Client: The target is a bacterial zeta toxin domain-containing protein: MPARAPKPRHPTVVVIAGPNGAGKSTAAPYLLKDALGILEFVNADQIAVGLSAYAPETVAFEAGRVMLQRLRTLASARVSFAFESTLASRSFALFLARCKAHGYQVHIYYVALPSAELAAQRVALRVKLGGHNIPPDDIARRFQRSLHNLFVLYLPLADRWRVLDNASGTLTSIASGTAHRTYIEDRDKWLNLQRLGQ

The starting nanobody, numbered sequentially along its chain, is: QVQLQESGGGLVQPGGSLRLSCAASGSDIIFGIMGWYRQPPGKQREWVATILTDGSTDYADSVKGRFAISRDNAKNTVYLQMNDLKPEDTAVYYCNAFRGAERSWGQGTQVTVSS

A model of the two together, with the target as the first chain:
């Protein structure tokens, strides 16, 4: 029989967020290096690759369902974990709120780009290198929706957050804070992101 | 230094209704998450319902379809409409709000559903 679990620390969910083409997966190891105790990183694209051998035309839908089920399992086990999302969907907000209701800390790292056009260029380059393609109209729509939801819905949920610029391929901080305190390091970039998310 | 004050608890027969209110004071910022918890006699406190800044709601399975959470941001107030009350809904009900990492609790209001 295992010993009784140690006294609970506040388990943490870390969201690595940003529009398509922002470089979330490349940034994640650097962003998570101080998050000791993260045992699991959930990525819908990796789940879709695991499913593609049988039904490629339905893979994205099944990957999303499997991702949500995995996240719920991790949360019920009170494991610290991270996941990647554009946050273009509002559905993760209620998931994160339920995590907080059960004692989780919520941390958000948002990897930003200065325009939907750069996001589309980054996705096009990734496709040339064998990556996943996303239609250009979907990229632009998700870009705006991701920023809108970040400001209106997700930042108020976060215990800690940081927004970083990745336009150059080197992460630089734009702003950070909590739900009620914002520290702005680059005001022009911050105002641009707020405008783009309108 | 947010202060939360619940009201609206009481004694009700099974099948009856109550509306709980929770007024928040001491802050001019909108809370990202407001909600309700309950502690049944002899049991641990359990989550009941959550409401976000955009009006999105979530419920524990045991109350879904019977309870409705709402908020009035202008009054800094959250409500819990409880319909079709059952003896197992008997508990002390606590209002809860998050302000960043800081969680605030009310003092609780007793709801008793007695046949």
């Amino acid at each position: 029989m295992p010993a009784r679990a140690p006294k609970p620390r506040h388990p943490t969910v870390v969201v690595i967020a940003g529009p398509n083409g922002a470089g979330k997966s490349t940034a994640a190891p650097y962003l998570l290096k101080d998050a000791l105790g993260i045992l699991e990183f959930v990525n819908a694209d990796q789940i879709a690759v695991g499913l593609s051998a049988y039904a490629p035309e339905t893979v994205a839908f099944e990957a999303g369902r499997v991702m949500l089920q995995r996240l719920r399992t991790l949360a019920s086990a009170r494991v610290s974990f991270a996941f990647e999302s554009t946050l273009a969907s509002r559905s993760f907000a209620l998931f994160l709120a339920r995590c907080k209701a059960h004692g989780y800390q919520v941390h958000i790292y948002y990897v930003a780009l200065p325009s939907a056009e750069l996001a589309a260029q980054r996705v096009a380059l990734r496709v040339k290198l064998g990556g996943h393609n996303i239609p250009p109209d979907d990229i632009a729509r998700r870009f705006q929706r991701s920023l809108h939801n970040l400001f209106v819905l997700y930042l108020p949920l976060a215990d800690r957050w940081r927004v970083l610029d990745n336009a150059s391929g080197t992460l630089t901080s734009i702003a950070s804070g909590t739900a009620h305190r914002t520290y702005i390091e680059d005001r022009d970039k911050w105002l641009n992101l707020q405008r783009l998310g309108q | 230094q947010v202060q939360l004050q619940e009201s609206g608890g009481g004694l009700v027969q099974p099948g009856g209704s109550l509306r709980l209110s929770c007024a928040a004071s001491g802050s001019d910022i909108i809370f990202g998450i407001m909600g309700w918890y309950r502690q049944p006699p002899g049991k641990q406190r359990e989550w009941v319902a959550t409401i976000l800044t955009d009006g999105s709601t979530d419920y524990a399975d045991s109350v879904k379809g019977r309870f409705a959470i709402s908020r009035d941001n202008a009054k800094n107030t959250v409500y819990l409409q409880m319909n079709d009350l059952k003896p197992e809904d008997t508990a002390v009900y606590y209002c809860n709000a998050f302000r960043g990492a800081e969680r605030s609790w009310g003092q609780g209001t007793q709801v008793t559903v007695s046949s």

Consultant: All structures and binding effects here are computed predictions, with none measured experimentally.

Client: Round one swaps F31P and G32P in the binder's CDR1, where neither residue has a steady target contact. What happens?

Consultant: The pair is predicted to be neutral, so the starting design remains the parent. P32 now rests against target P156, while P31 makes no lasting contact. The loop seems to accept rigid prolines, but the added contact brings no net gain.

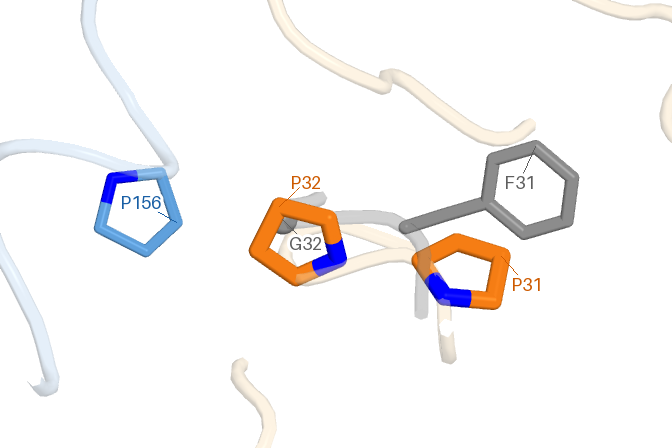
F31P and G32P near target P156, with old side chains gray, new ones orange and target residues blue. Here and below, any dashes link polar atoms that lie close in one sampled model; the text follows the consensus of the predictions, so the two can differ.

Client: Next come L52N in CDR2 and G100P in CDR3. L52 packs against target A93 and L94, and G100 grazes target K100, A158, D159 and A179.

Consultant: Predicted affinity falls sharply, and no reliable binding pose emerges. Asparagine puts a polar amide against a nonpolar patch of helix, while proline restricts the backbone and removes its NH. Either could be responsible.

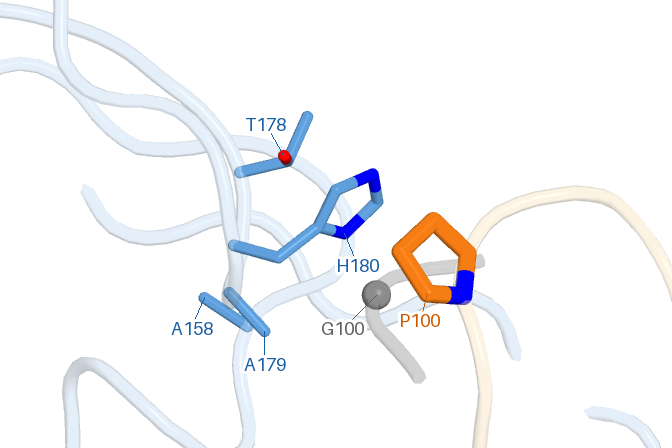
G100P overlaid on the parent's pose, with target A158, T178, A179 and H180.

Client: What about L52F at that same patch, with T57P in CDR2, where threonine just brushes target L94?

Consultant: This is predicted to be severely damaging, with no dependable placement of the binder. Phenylalanine is hydrophobic too, but its flat ring may not fit where a branched leucine does. Proline could also distort the neighboring strand.

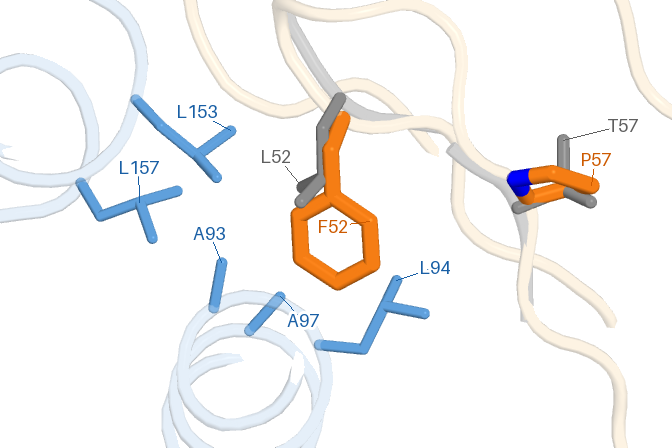
L52F and T57P overlaid on the parent's pose, with target A93, L94, A97, L153 and L157.

Client: Round four pairs L52A with G32L. The leucine lies on target A93 and L94, and the glycine has no regular partner.

Consultant: The combination is predicted to be strongly deleterious, leaving the pose uncertain. Alanine probably cannot cover the surface that leucine does, although added bulk at binder position 32 may contribute.

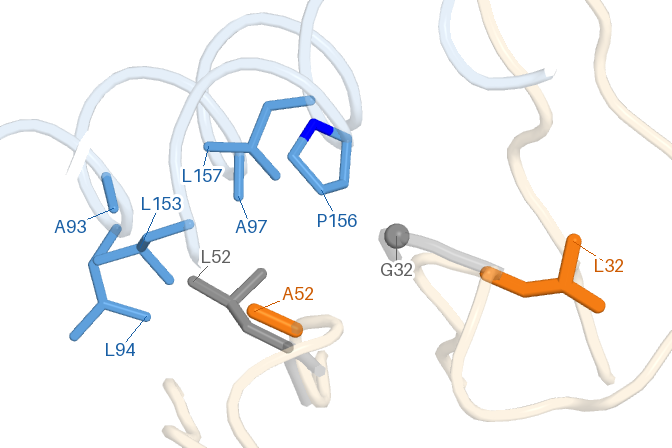
L52A and G32L overlaid on the parent's pose, with target A93, L94, A97, L153, P156 and L157.

Client: And L52F with D54G? Binder D54, also in CDR2, forms a salt bridge with target R90 and touches L153.

Consultant: There is a steep fall in predicted affinity, and the complex cannot be placed with confidence. Glycine removes the charge that pairs with R90, but the ring at position 52 could be enough to explain the loss.

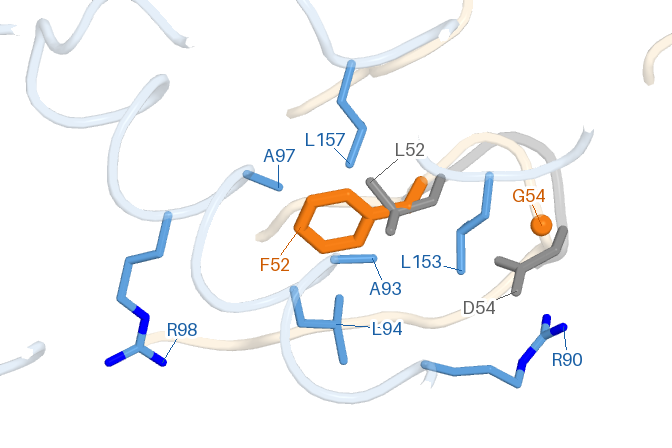
L52F and D54G overlaid on the parent's pose, with target R90, A93, L94, A97, R98, L153 and L157.

Client: Round six combines L52F with D58N. That CDR2 aspartate makes a salt bridge to target R98.

Consultant: These swaps are predicted to be highly damaging, again without a trustworthy pose. Asparagine keeps the shape of aspartate but loses its charge. Still, L52F accompanies a large loss with each partner swap, which suggests that the leucine matters, though no variant changes it alone.

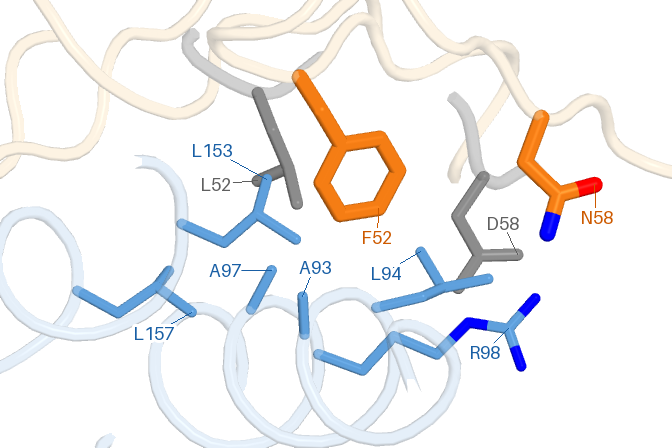
L52F and D58N, with target A93, L94, A97, R98, L153 and L157.

Client: How do S56N and A101F fare? In CDR2, S56 sits against target L94, and in CDR3, binder A101 sits against target D159.

Consultant: Predicted affinity falls a long way, and no convincing pose remains. Both swaps enlarge a small residue at the interface, so crowding is plausible. A greasy ring is also an unpromising neighbor for aspartate.

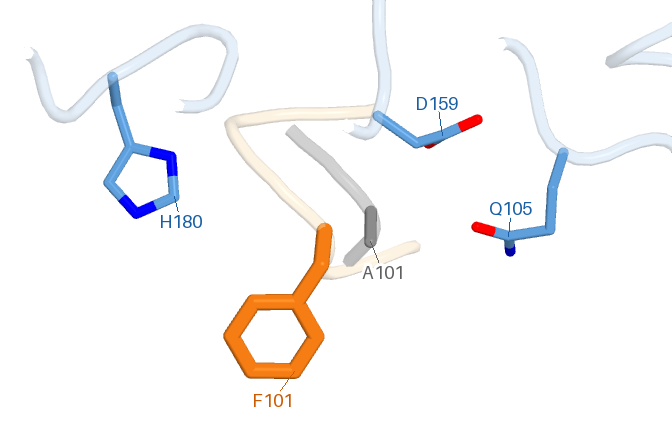
A101F overlaid on the parent's pose, with target Q105, D159 and H180.

Client: Round eight tries I29F and G32P, at CDR1 positions that make no consistent contact with the target.

Consultant: They are predicted to be tolerated, with about the same result as the parent, which stays. P32 again meets target P156, and F29 finds no stable partner. Binder framework residue K64 also comes close to target R98, and their like charges might offset any small benefit.

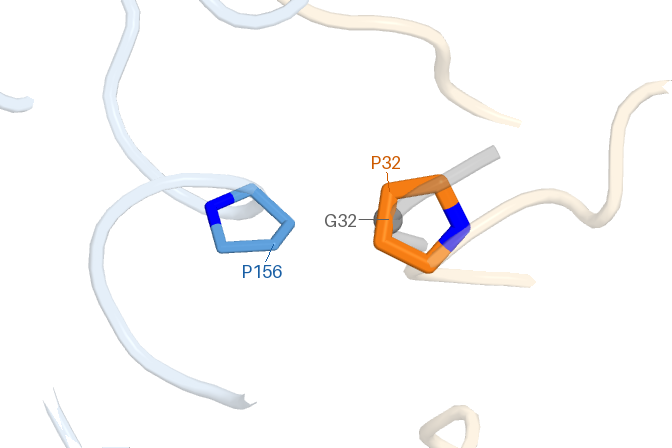
G32P beside target P156.

Client: Then T57V and R99S? T57 lightly touches target L94, while R99 in the binder's CDR3 leans on target H180.

Consultant: The pair is predicted to be deleterious. V57 still only brushes L94, S99 has no steady contact, and binder A101 loses its packing on target D159. Serine probably lacks the reach to support this side of CDR3, though an effect of the valine cannot be excluded.

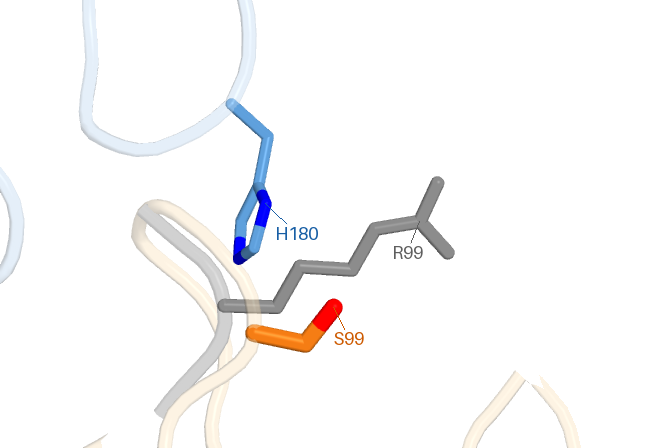
R99S near target H180.

Client: Round ten brings T53I and A101S. T53 in CDR2 skims target V152 and L153, and binder A101 contacts target D159.

Consultant: This is predicted to be beneficial, and it becomes the parent. I53 still only skims those residues, and S101 stays against D159, so the contacts do not explain the gain. Isoleucine may suit its nonpolar neighbors better, and serine may give aspartate a small polar neighbor, but neither swap can take the credit alone.

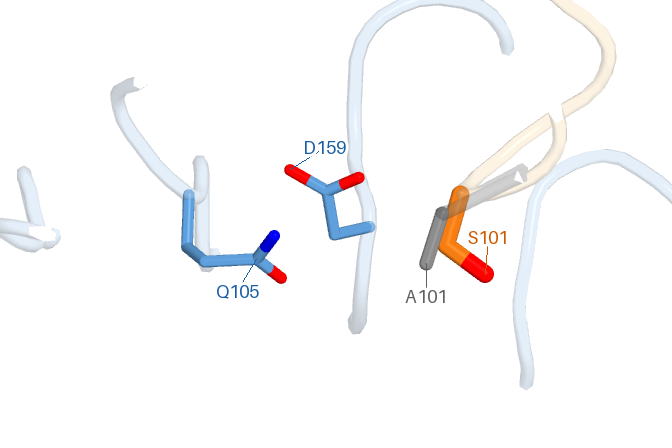
A101S, with target Q105 and D159.

Client: On that parent, what do D58E and Y59D do? D58 pairs with target R98, and the backbone of binder Y59 hydrogen-bonds to the same arginine.

Consultant: Predicted affinity falls heavily, with no credible pose. Glutamate keeps the charge, but its extra length may spoil the salt bridge's geometry. Losing the tyrosine ring could also shift the backbone that holds R98.

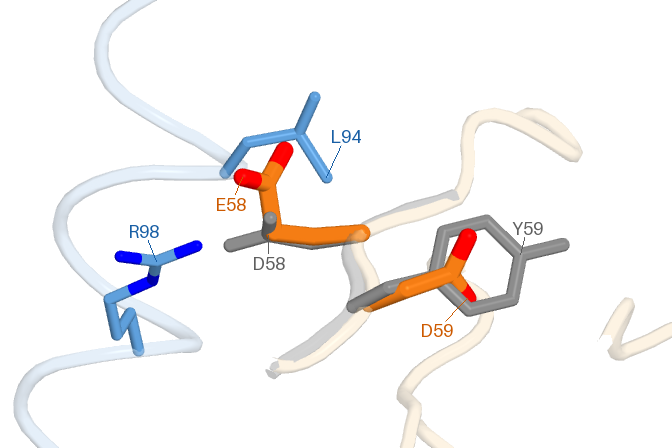
D58E and Y59D overlaid on the parent's pose, with target L94 and R98.

Client: Now I33L and Y59H. In this parent, I33 of CDR1 packs against target K100 and L157, and Y59 makes that backbone bond to R98.

Consultant: The swaps are predicted to be very damaging. L33 keeps both contacts and adds target A97, but H59 only grazes R98, and the hydrogen bond is gone. Tyrosine may be needed to position the backbone, which would fit the Y59D result too. Alternatively, L33 may pack awkwardly despite its extra contact.

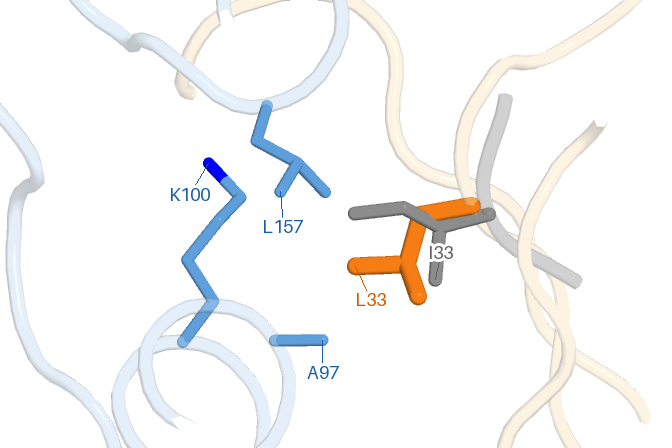
I33L, with target A97, K100 and L157.

Client: What of S56F and D58W, replacing the binder's serine on target L94 and its salt bridge to target R98?

Consultant: They are predicted to be profoundly deleterious, and the binding pose is unresolved. Large aromatic rings probably crowd the helix face, and tryptophan cannot supply the negative charge. Even so, position 56 loses out with both of its larger replacements, and position 58 with all of its own, always alongside another swap.

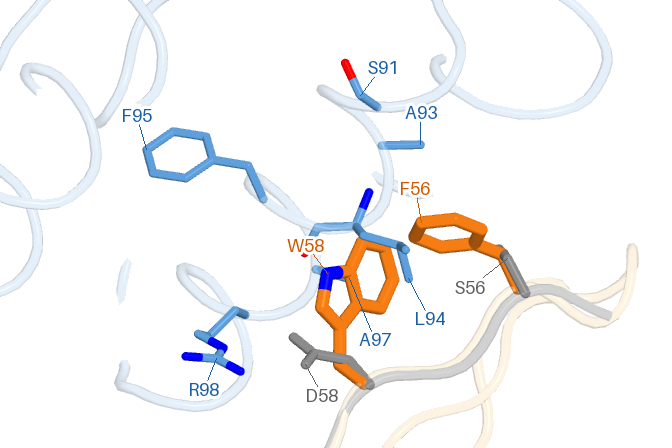
S56F and D58W overlaid on the parent's pose, with target S91, A93, L94, F95, A97 and R98.

Client: Round fourteen makes D28S and I33T in CDR1. D28 has no steady contact, while I33 lies against target K100 and L157.

Consultant: Predicted affinity rises, making this the new parent. S28 stays without a partner, and T33 only brushes L157. Elsewhere, however, binder I53 and R99 now pack against target P156, and binder F98 against L157. The smaller threonine may let neighboring loops settle closer, though removing the charge of D28 could also help.

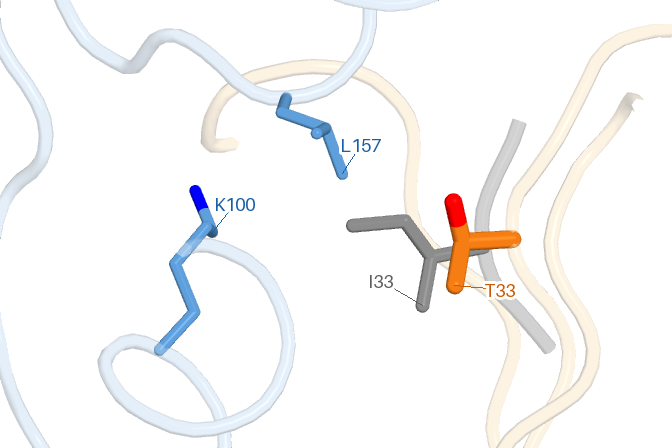
I33T, with target K100 and L157.

Client: And I29Y with G32P on this parent? Neither binder residue holds a lasting target contact beforehand.

Consultant: The combination is predicted to be damaging, so the parent stands. Y29 gains no steady contact. P32 reaches target P156 as before, but binder I53 loses its packing there. Proline, tolerated in the starting design, may now compete with I53 for that surface, or the tyrosine may disturb the loop.

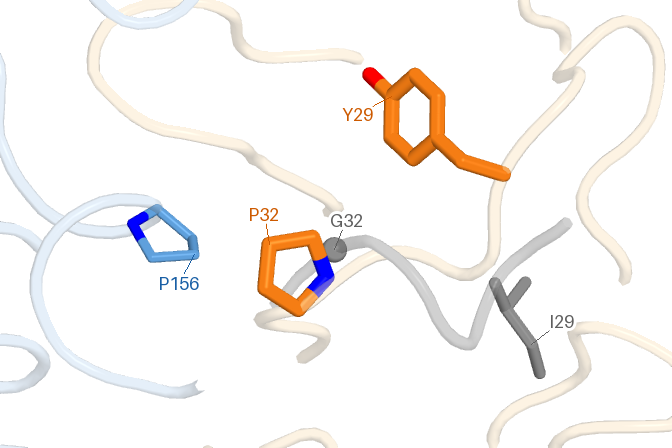
G32P and I29Y near target P156.

Client: Which design is best overall?

Consultant: The one from round fourteen, carrying T53I and A101S plus D28S and I33T. Its predicted affinity is far above that of the start, and its interface is modelled with confidence.

Its sequence is: QVQLQESGGGLVQPGGSLRLSCAASGSSIIFGTMGWYRQPPGKQREWVATILIDGSTDYADSVKGRFAISRDNAKNTVYLQMNDLKPEDTAVYYCNAFRGSERSWGQGTQVTVSS

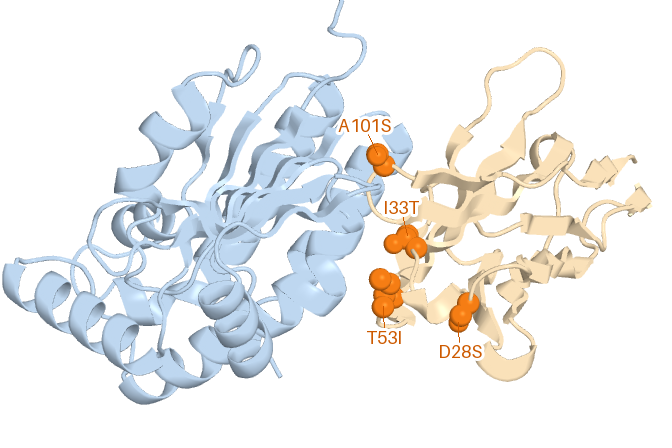
The final complex, with the target pale blue, the binder pale orange and side chains differing from the start as orange spheres.

Client: So what does this target want from a binder?

Consultant: The predictions favor a close fit along its helical face, with the caution that every swap comes in a pair. In CDR2, that means leucine at 52 against target A93 and L94, a small residue at 56, aspartates at 54 and 58 for target R90 and R98, and tyrosine at 59 with its backbone bond to R98. Framework Y37 and W47, never varied, lay aromatic rings against target A101, with W47 also reaching R98 and H102.

Around target P156 and L157, the favored arrangement is nonpolar packing from binder I53 and F98 and the long side chain of R99, with a modest threonine at 33. In CDR3, binder G100 hydrogen-bonds through its backbone to target K100 and P156, binder R103 bonds to the backbone of K100, and a small serine at 101 sits beside target D159.

The predictions argue against replacing binder L52, D58 or Y59, stripping the charge from D54, shortening R99, adding bulk at 56 or 101, and putting proline at 57 or 100. An extra CDR1 contact is not in itself expected to improve binding, especially where it may displace packing from another loop.